The target is a diversity-generating retroelement protein of the bAvd family, from Verrucomicrobiae.

Target sequence: MEPVFDHEKLVAYQNSLKFIEWTESFLSNIPKQSSVHNQLERASTSITLNIAEGNAKWSKRDRCRYFDIAHGSAVECAAALDVAVGRGFIDSRIAHEGKTIAVAVVRLLVGLIKSNLPDRTYGRVQDATEYEPNYDELREAQLNQRGEKEND

Starting minibinder sequence: NPFGSEEESAKAVEELQEAVMEANPTSAKEAKSVFENFLKSQGVSDDDVQSMLDDFDKEKAEIGGVSDSVLVPALQAVMMELFQDWLARQQ

Computed backbone of the complex, before any changes:
Amino acid sequence: MEPVFDHEKLVAYQNSLKFIEWTESFLSNIPKQSSVHNQLERASTSITLNIAEGNAKWSKRDRCRYFDIAHGSAVECAAALDVAVGRGFIDSRIAHEGKTIAVAVVRLLVGLIKSNLPDRTYGRVQDATEYEPNYDELREAQLNQRGEKEND
Amino acid sequence: NPFGSEEESAKAVEELQEAVMEANPTSAKEAKSVFENFLKSQGVSDDDVQSMLDDFDKEKAEIGGVSDSVLVPALQAVMMELFQDWLARQQ
Repeated sequence: MEPVFDHEKLVAYQNSLKFIEWTESFLSNIPKQSSVHNQLERASTSITLNIAEGNAKWSKRDRCRYFDIAHGSAVECAAALDVAVGRGFIDSRIAHEGKTIAVAVVRLLVGLIKSNLPDRTYGRVQDATEYEPNYDELREAQLNQRGEKEND
Repeated sequence: NPFGSEEESAKAVEELQEAVMEANPTSAKEAKSVFENFLKSQGVSDDDVQSMLDDFDKEKAEIGGVSDSVLVPALQAVMMELFQDWLARQQ
């Protein structure tokens, strides 16, 4: 299928859609009013939307801000599957399949983040102290922060 | 070194993603074939190609016990990771 948007070429985007497709077969087994059902549906959607939005940003720092949100949402999905097992909605074998795809999405997101900000040490406290700012991006962030305050 | 800049590495990663999309592999065998053909097209040495394919097979064995609809996306993540790690070693 020919891509319409550039983000459709991303393996991370494609795999996030495979994850959503996978969840459809099991969402009916989880009570719709439960927090687990709502969290899984919301968090899985958040992965896909934040990959697409991040890919549209021209600033590498802005791209990674959205990829970080997508990453956190994938981890949240994995945790929600574990909670669903603990509440007896699905068995652990089913949760393992979902987590296998969620881990694949996490690996792809780590790769996207590294390709945009290769100097960032993922998952360590030292990320901020080893991070060298891009002065053009920092200047734009400061201007946007002032603009948001004025719009409020 | 055709992968010596961040820009050249990023382009190479985009090319792997395009190869995966165009081939749309539906089995582990097809995914492996797409990865092998891509690596050769990039001029990766025979030794490095074989090393990454061995690692691909090792990851496939560790993932095992899942349906193909889960295995193929997982292996796509594996090939992207292996290639990006290789690119990092070229810089």

All structures and binding changes described here were predicted by a computational model, and none was measured.

The first mutant changed binder E to Q at position 8 and V to I at position 20. With both in place, the target was predicted to be engaged better than by the starting design. Both lay in helix 1, where position 8 had no lasting target contact either way. I20 only grazed target V11, against which the valine had rested, and binder E18 lost its salt bridge to target K9. These contacts did not explain the gain, and neither substitution was tested alone. The pair was carried forward as the parent.

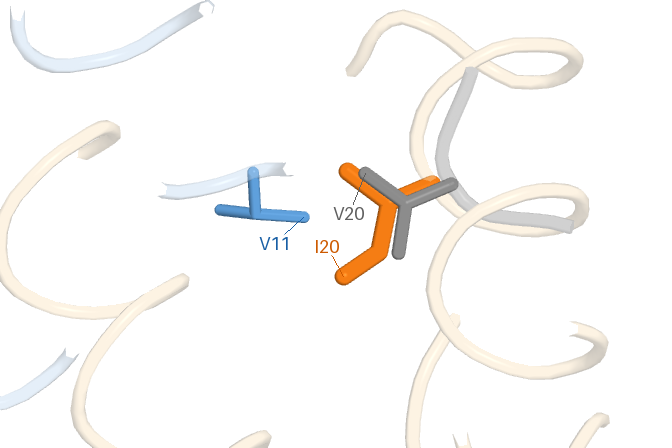
V to I at binder position 20 beside target V11, with the old side chain gray, the new one orange and target residues blue. The close-ups each come from a single predicted structure, whose polar contacts are dashed; the text follows the consensus of the predictions, so the two can differ.

The next mutant combined V to D at position 70 with A to G at position 77, and its predicted affinity fell sharply. In the parent's helix 4, V70 lay against target E97, T100 and I101, and A77 against target A104 and L108. The mutant could not be placed reliably. An acid beside E97 and a helix-loosening glycine were both plausible causes.

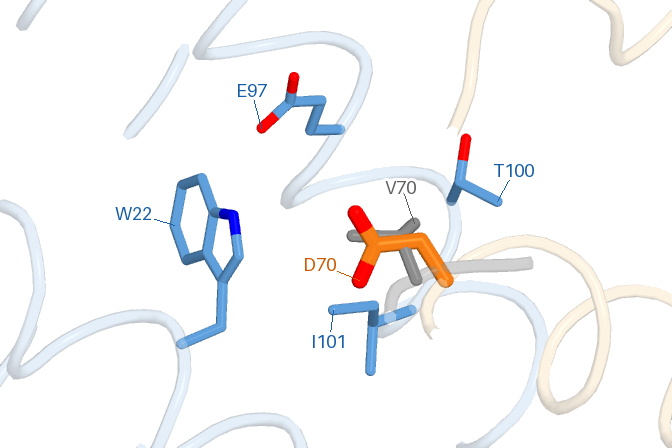
V to D at binder position 70, with target W22, E97, T100 and I101.

Relative to the parent, Q to H at position 17 seemed to disfavor complex formation in the model. Like the glutamine, the histidine sat against target L10 and V11 and hydrogen-bonded to the V11 backbone, while binder E18 regained its bridge to target K9. The contacts left the loss unexplained, though a rigid ring may have fitted less comfortably than a flexible amide.

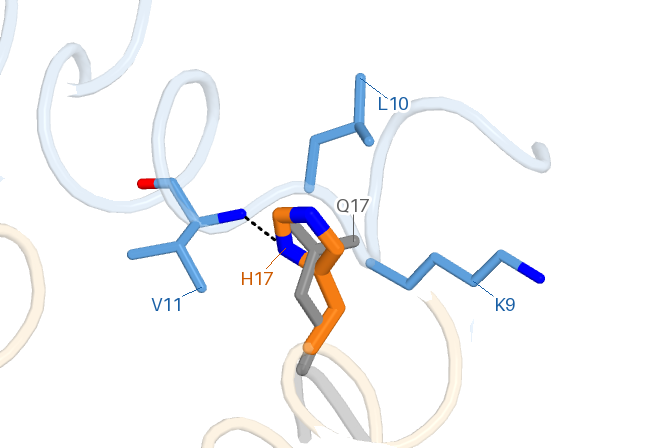
Q to H at binder position 17, with target K9, L10 and V11.

For A to E at position 74 together with E to R at position 81, both in helix 4, the computed call was far worse. A74 had only brushed the target, whereas E74 lay against target T100 and A104 and paired with target R107. However, R81 made no persistent contact, and the bridges from binder positions 81 and 59 to R107 both disappeared. The new ion pair apparently did not compensate, and crowding at 74 may have added to the cost.

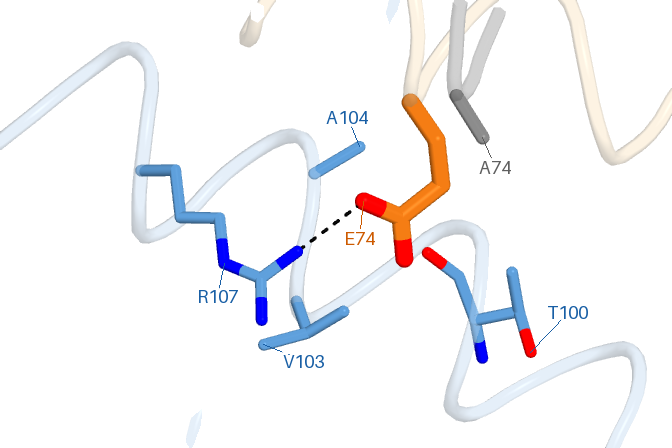
A to E at binder position 74, with target T100, V103, A104 and R107.

With Q to D at position 76, predicted engagement of the target waned greatly. Binder Q76, in helix 4, had hydrogen-bonded to target N15, and the model found no dependable arrangement for the mutant. Aspartate is shorter, charged and unable to donate a side-chain hydrogen bond, so it probably could not stand in for the amide.

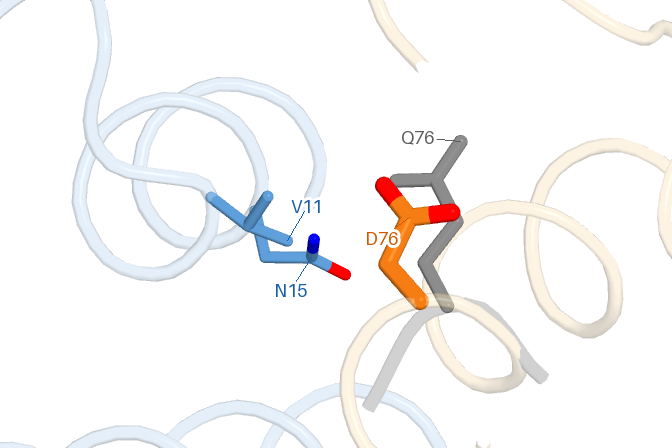
Q to D at binder position 76, laid onto the parent's pose, with target V11 and N15.

Taken alone, E to R at position 81 was predicted to weaken the interaction. It again removed the bridges from binder E81 and E59 to target R107, as would be expected from putting one positive charge near another. The loss was smaller than in the double mutant, suggesting that the glutamate at 74 had done additional harm there.

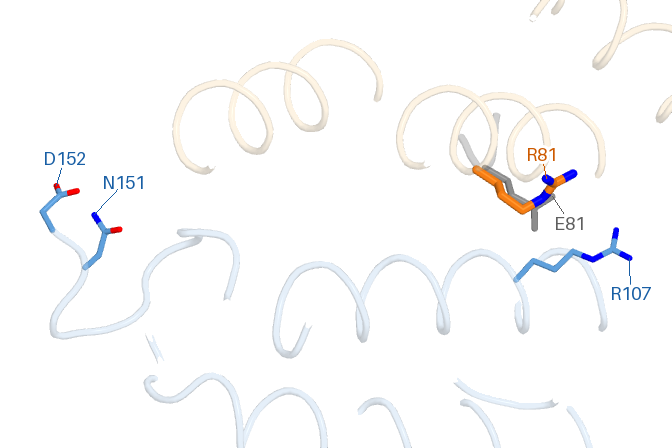
E to R at binder position 81, with target R107, N151 and D152.

With Q to E at position 84, the modelled binder engaged the target about as well as the parent. Q84, farther along helix 4, had rested on target G111 and hydrogen-bonded to its backbone. The glutamate lost that bond and kept only a glancing contact, so the bond seemed to contribute little.

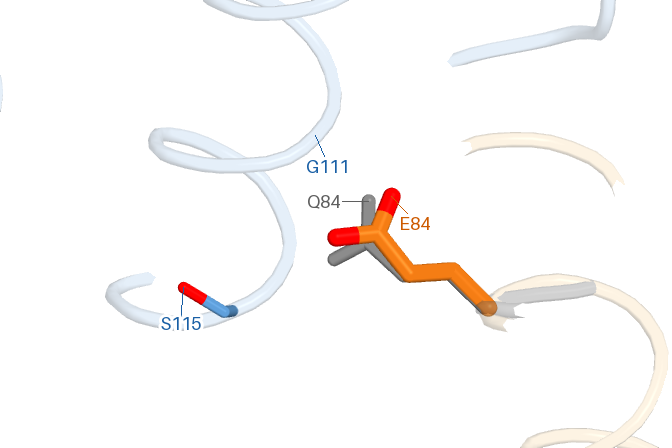
Q to E at binder position 84, with target G111 and S115.

After A to I at position 77, predicted affinity decreased steeply. The alanine's methyl group had fitted against target A104 and L108, and the mutant yielded no trustworthy complex. The likely reason was that the helices approached too closely for a branched side chain, however hydrophobic. Together with the earlier glycine-containing mutant, this pointed to alanine as the safest choice.

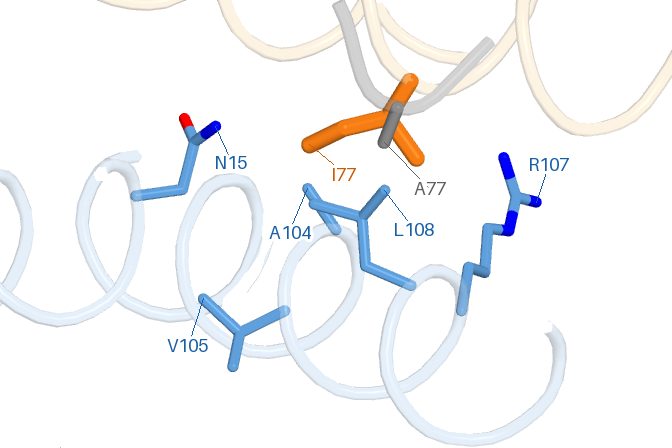
A to I at binder position 77, with target N15, A104, V105, R107 and L108.

Relative to the parent, P to D at position 73 plus E to L at position 81 appeared strongly to disfavor the predicted complex. D73, in helix 4, kept the proline's contact with target K18 and added a salt bridge to it. L81 leaned on target R107 but could not pair with its charge. New contacts from the binder loop to target H96, E97 and T100 did not rescue the mutant. Either the lost ion pair or an aspartate poorly suited to its surroundings could have been responsible.

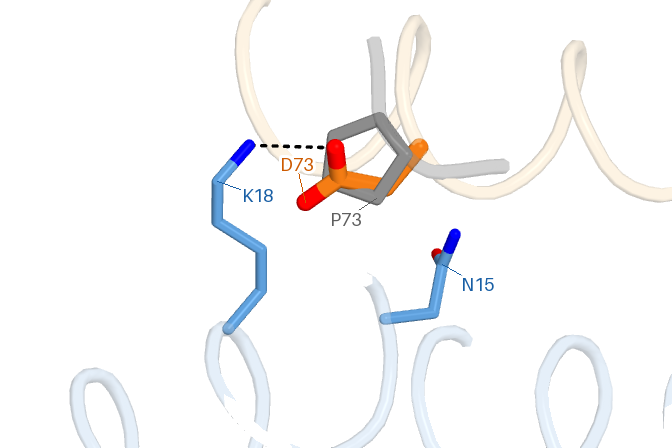
P to D at binder position 73, with target N15 and K18.

For P to L at position 73, the computed call was better. Where the proline had lain against target K18, the leucine also reached target N15 and I101, probably filling space with nonpolar surface. Elsewhere, binder E6 paired with target K60, the backbone of binder G64 bonded to target H96, and binder V66 met target T100, although binder M80 lost contact with target V11. The G64 and V66 contacts had also appeared in the preceding mutant, which made the leucine's own fit the likelier explanation. This mutant became the parent.

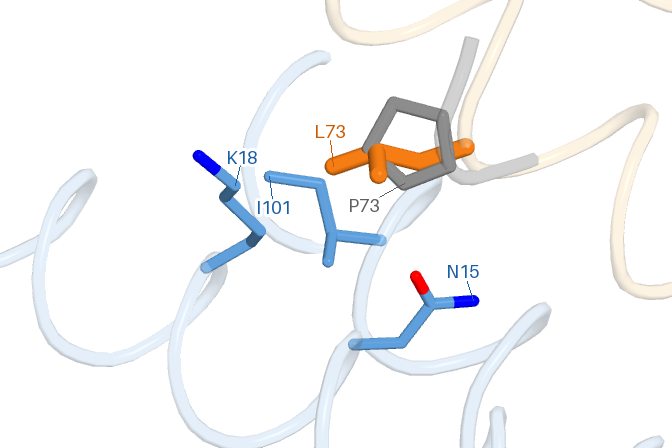
P to L at binder position 73, with target N15, K18 and I101.

When Q to K at position 17 was joined by G to L at position 64, predicted engagement dropped markedly. K17 still touched target V11, but lost both the hydrogen bond to its backbone and the contact with target L10. L64, in the loop before helix 4, kept its backbone bond to target H96. The lost glutamine contacts were the visible suspect, but replacing a loop glycine could also have introduced strain.

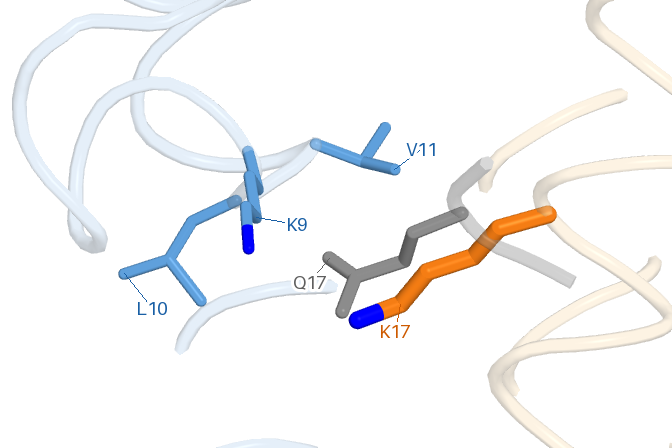
Q to K at binder position 17, with target K9, L10 and V11.

The combination of I to S at position 63 and V to K at position 70 was predicted to weaken the interaction. In the loop, S63 gave up the isoleucine's faint contact with target T100. K70 also left T100, but stayed against target I101, reached target W22 and formed a salt bridge with target E97. Complementary charge may have been a poor trade for the valine's compact fit, though the serine's share was unknown.

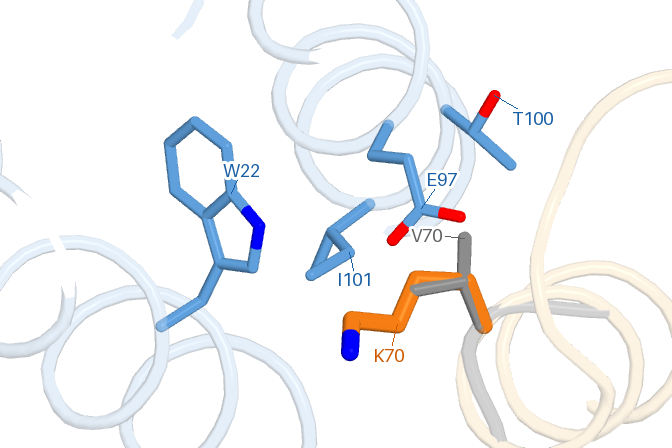
V to K at binder position 70, with target W22, E97, T100 and I101.

With E to D at position 81, the target was predicted to be engaged about as well as by the parent. The shorter acid lay against target R107 and preserved the salt bridge. Set beside the arginine and leucine mutants, this suggested that negative charge mattered more here than length. The parent kept its glutamate.

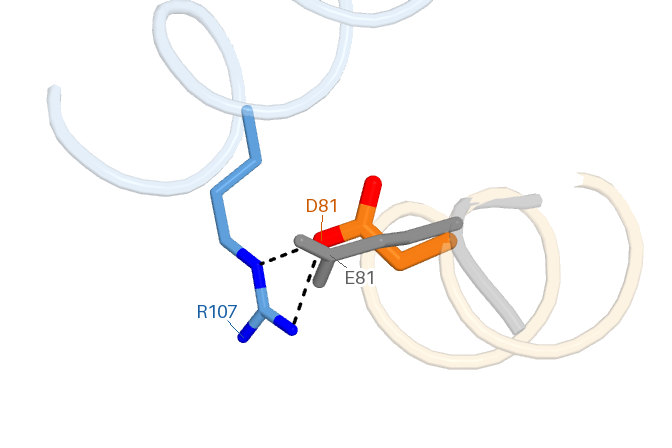
E to D at binder position 81, with target R107.

Predicted affinity was roughly maintained after S to D at position 67. This loop serine had hydrogen-bonded to target E97 through both backbone and side chain, and the aspartate retained only the backbone bond. The hydroxyl thus seemed dispensable, and even a like charge was tolerated, perhaps because it could face solvent.

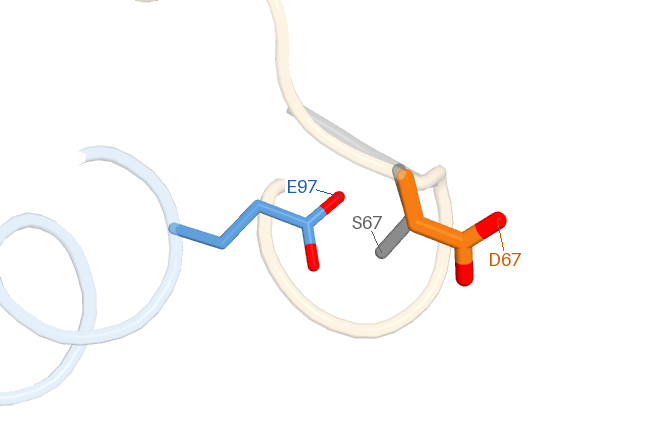
S to D at binder position 67, with target E97.

Relative to the parent, P in place of E at position 6 seemed to leave modelled complex formation essentially unaffected. The proline removed the salt bridge to target K60 and made no lasting contact of its own. That bridge probably counted for little, and the early part of helix 1 apparently accommodated proline.

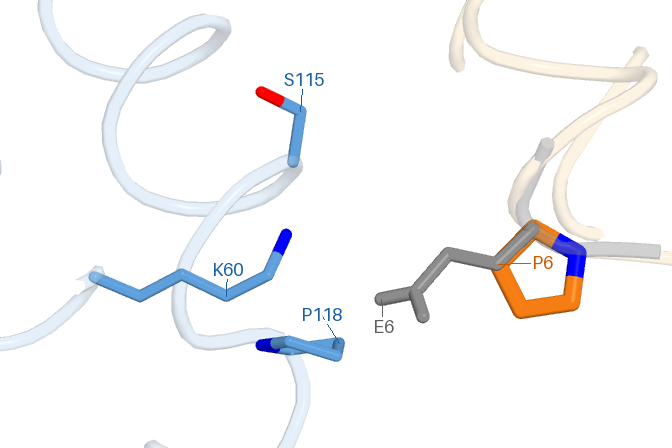
E to P at binder position 6, with target K60, S115 and P118.

For M to Q at position 21, the computed call was no clear difference. The helix 1 methionine had rested against target P3 and K9, whereas the glutamine only skimmed those residues and target M1 and Q14. A hydrophobic side chain did not seem essential near the target's N-terminus, and the parent was retained.

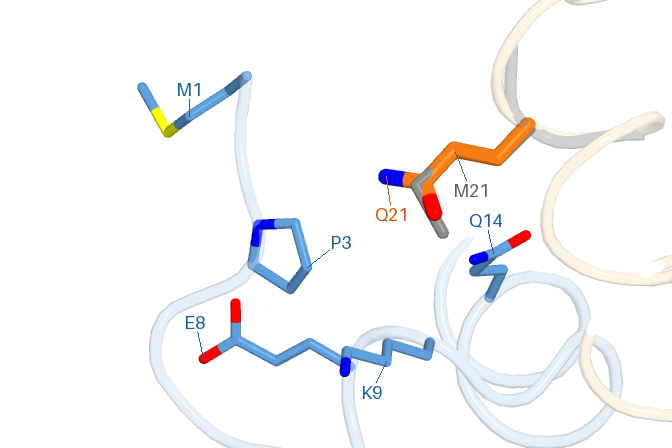
M to Q at binder position 21, with target M1, P3, E8, K9 and Q14.

The best design overall carried E to Q at position 8, V to I at position 20 and P to L at position 73. It had a confidently modelled interface and was predicted to bind better than the starting design.

Final sequence: NPFGSEEQSAKAVEELQEAIMEANPTSAKEAKSVFENFLKSQGVSDDDVQSMLDDFDKEKAEIGGVSDSVLVLALQAVMMELFQDWLARQQ

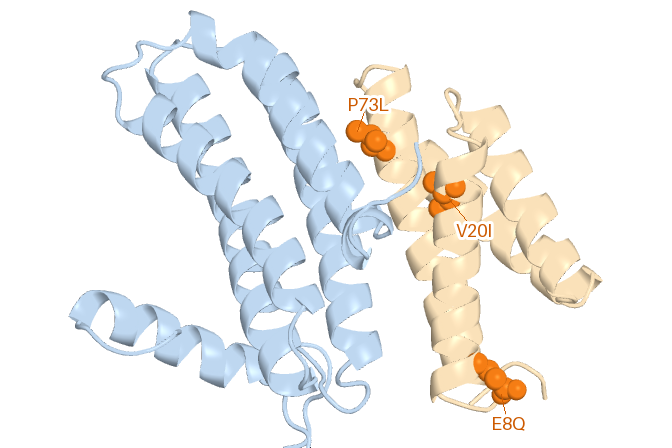
The whole final complex, with the target pale blue, the binder pale orange and side chains that differ from the start as orange spheres.

The predictions favored an interface carried by binder helix 4, with nonpolar side chains sized to their sites: leucine at 73 against target N15, K18 and I101, and alanine at 77 against target A104 and L108. Valine at 70, against target E97, T100 and I101, and alanine at 74 also looked worth keeping, although they were changed only in double mutants. The favored polar anchors were an acid at 81 for target R107, glutamine at 76 for target N15, and glutamine at 17 for target L10 and V11. Binder positions 6, 21, 67 and 84 each tolerated the substitution tried.

The predictions argued against bulk at 77, a positive charge at 81, aspartate at 76 and histidine at 17. They also gave no support to trading a close nonpolar fit for an ion pair, since the double mutants that gained salt bridges at 70, 73 or 74 all fared worse than their parents.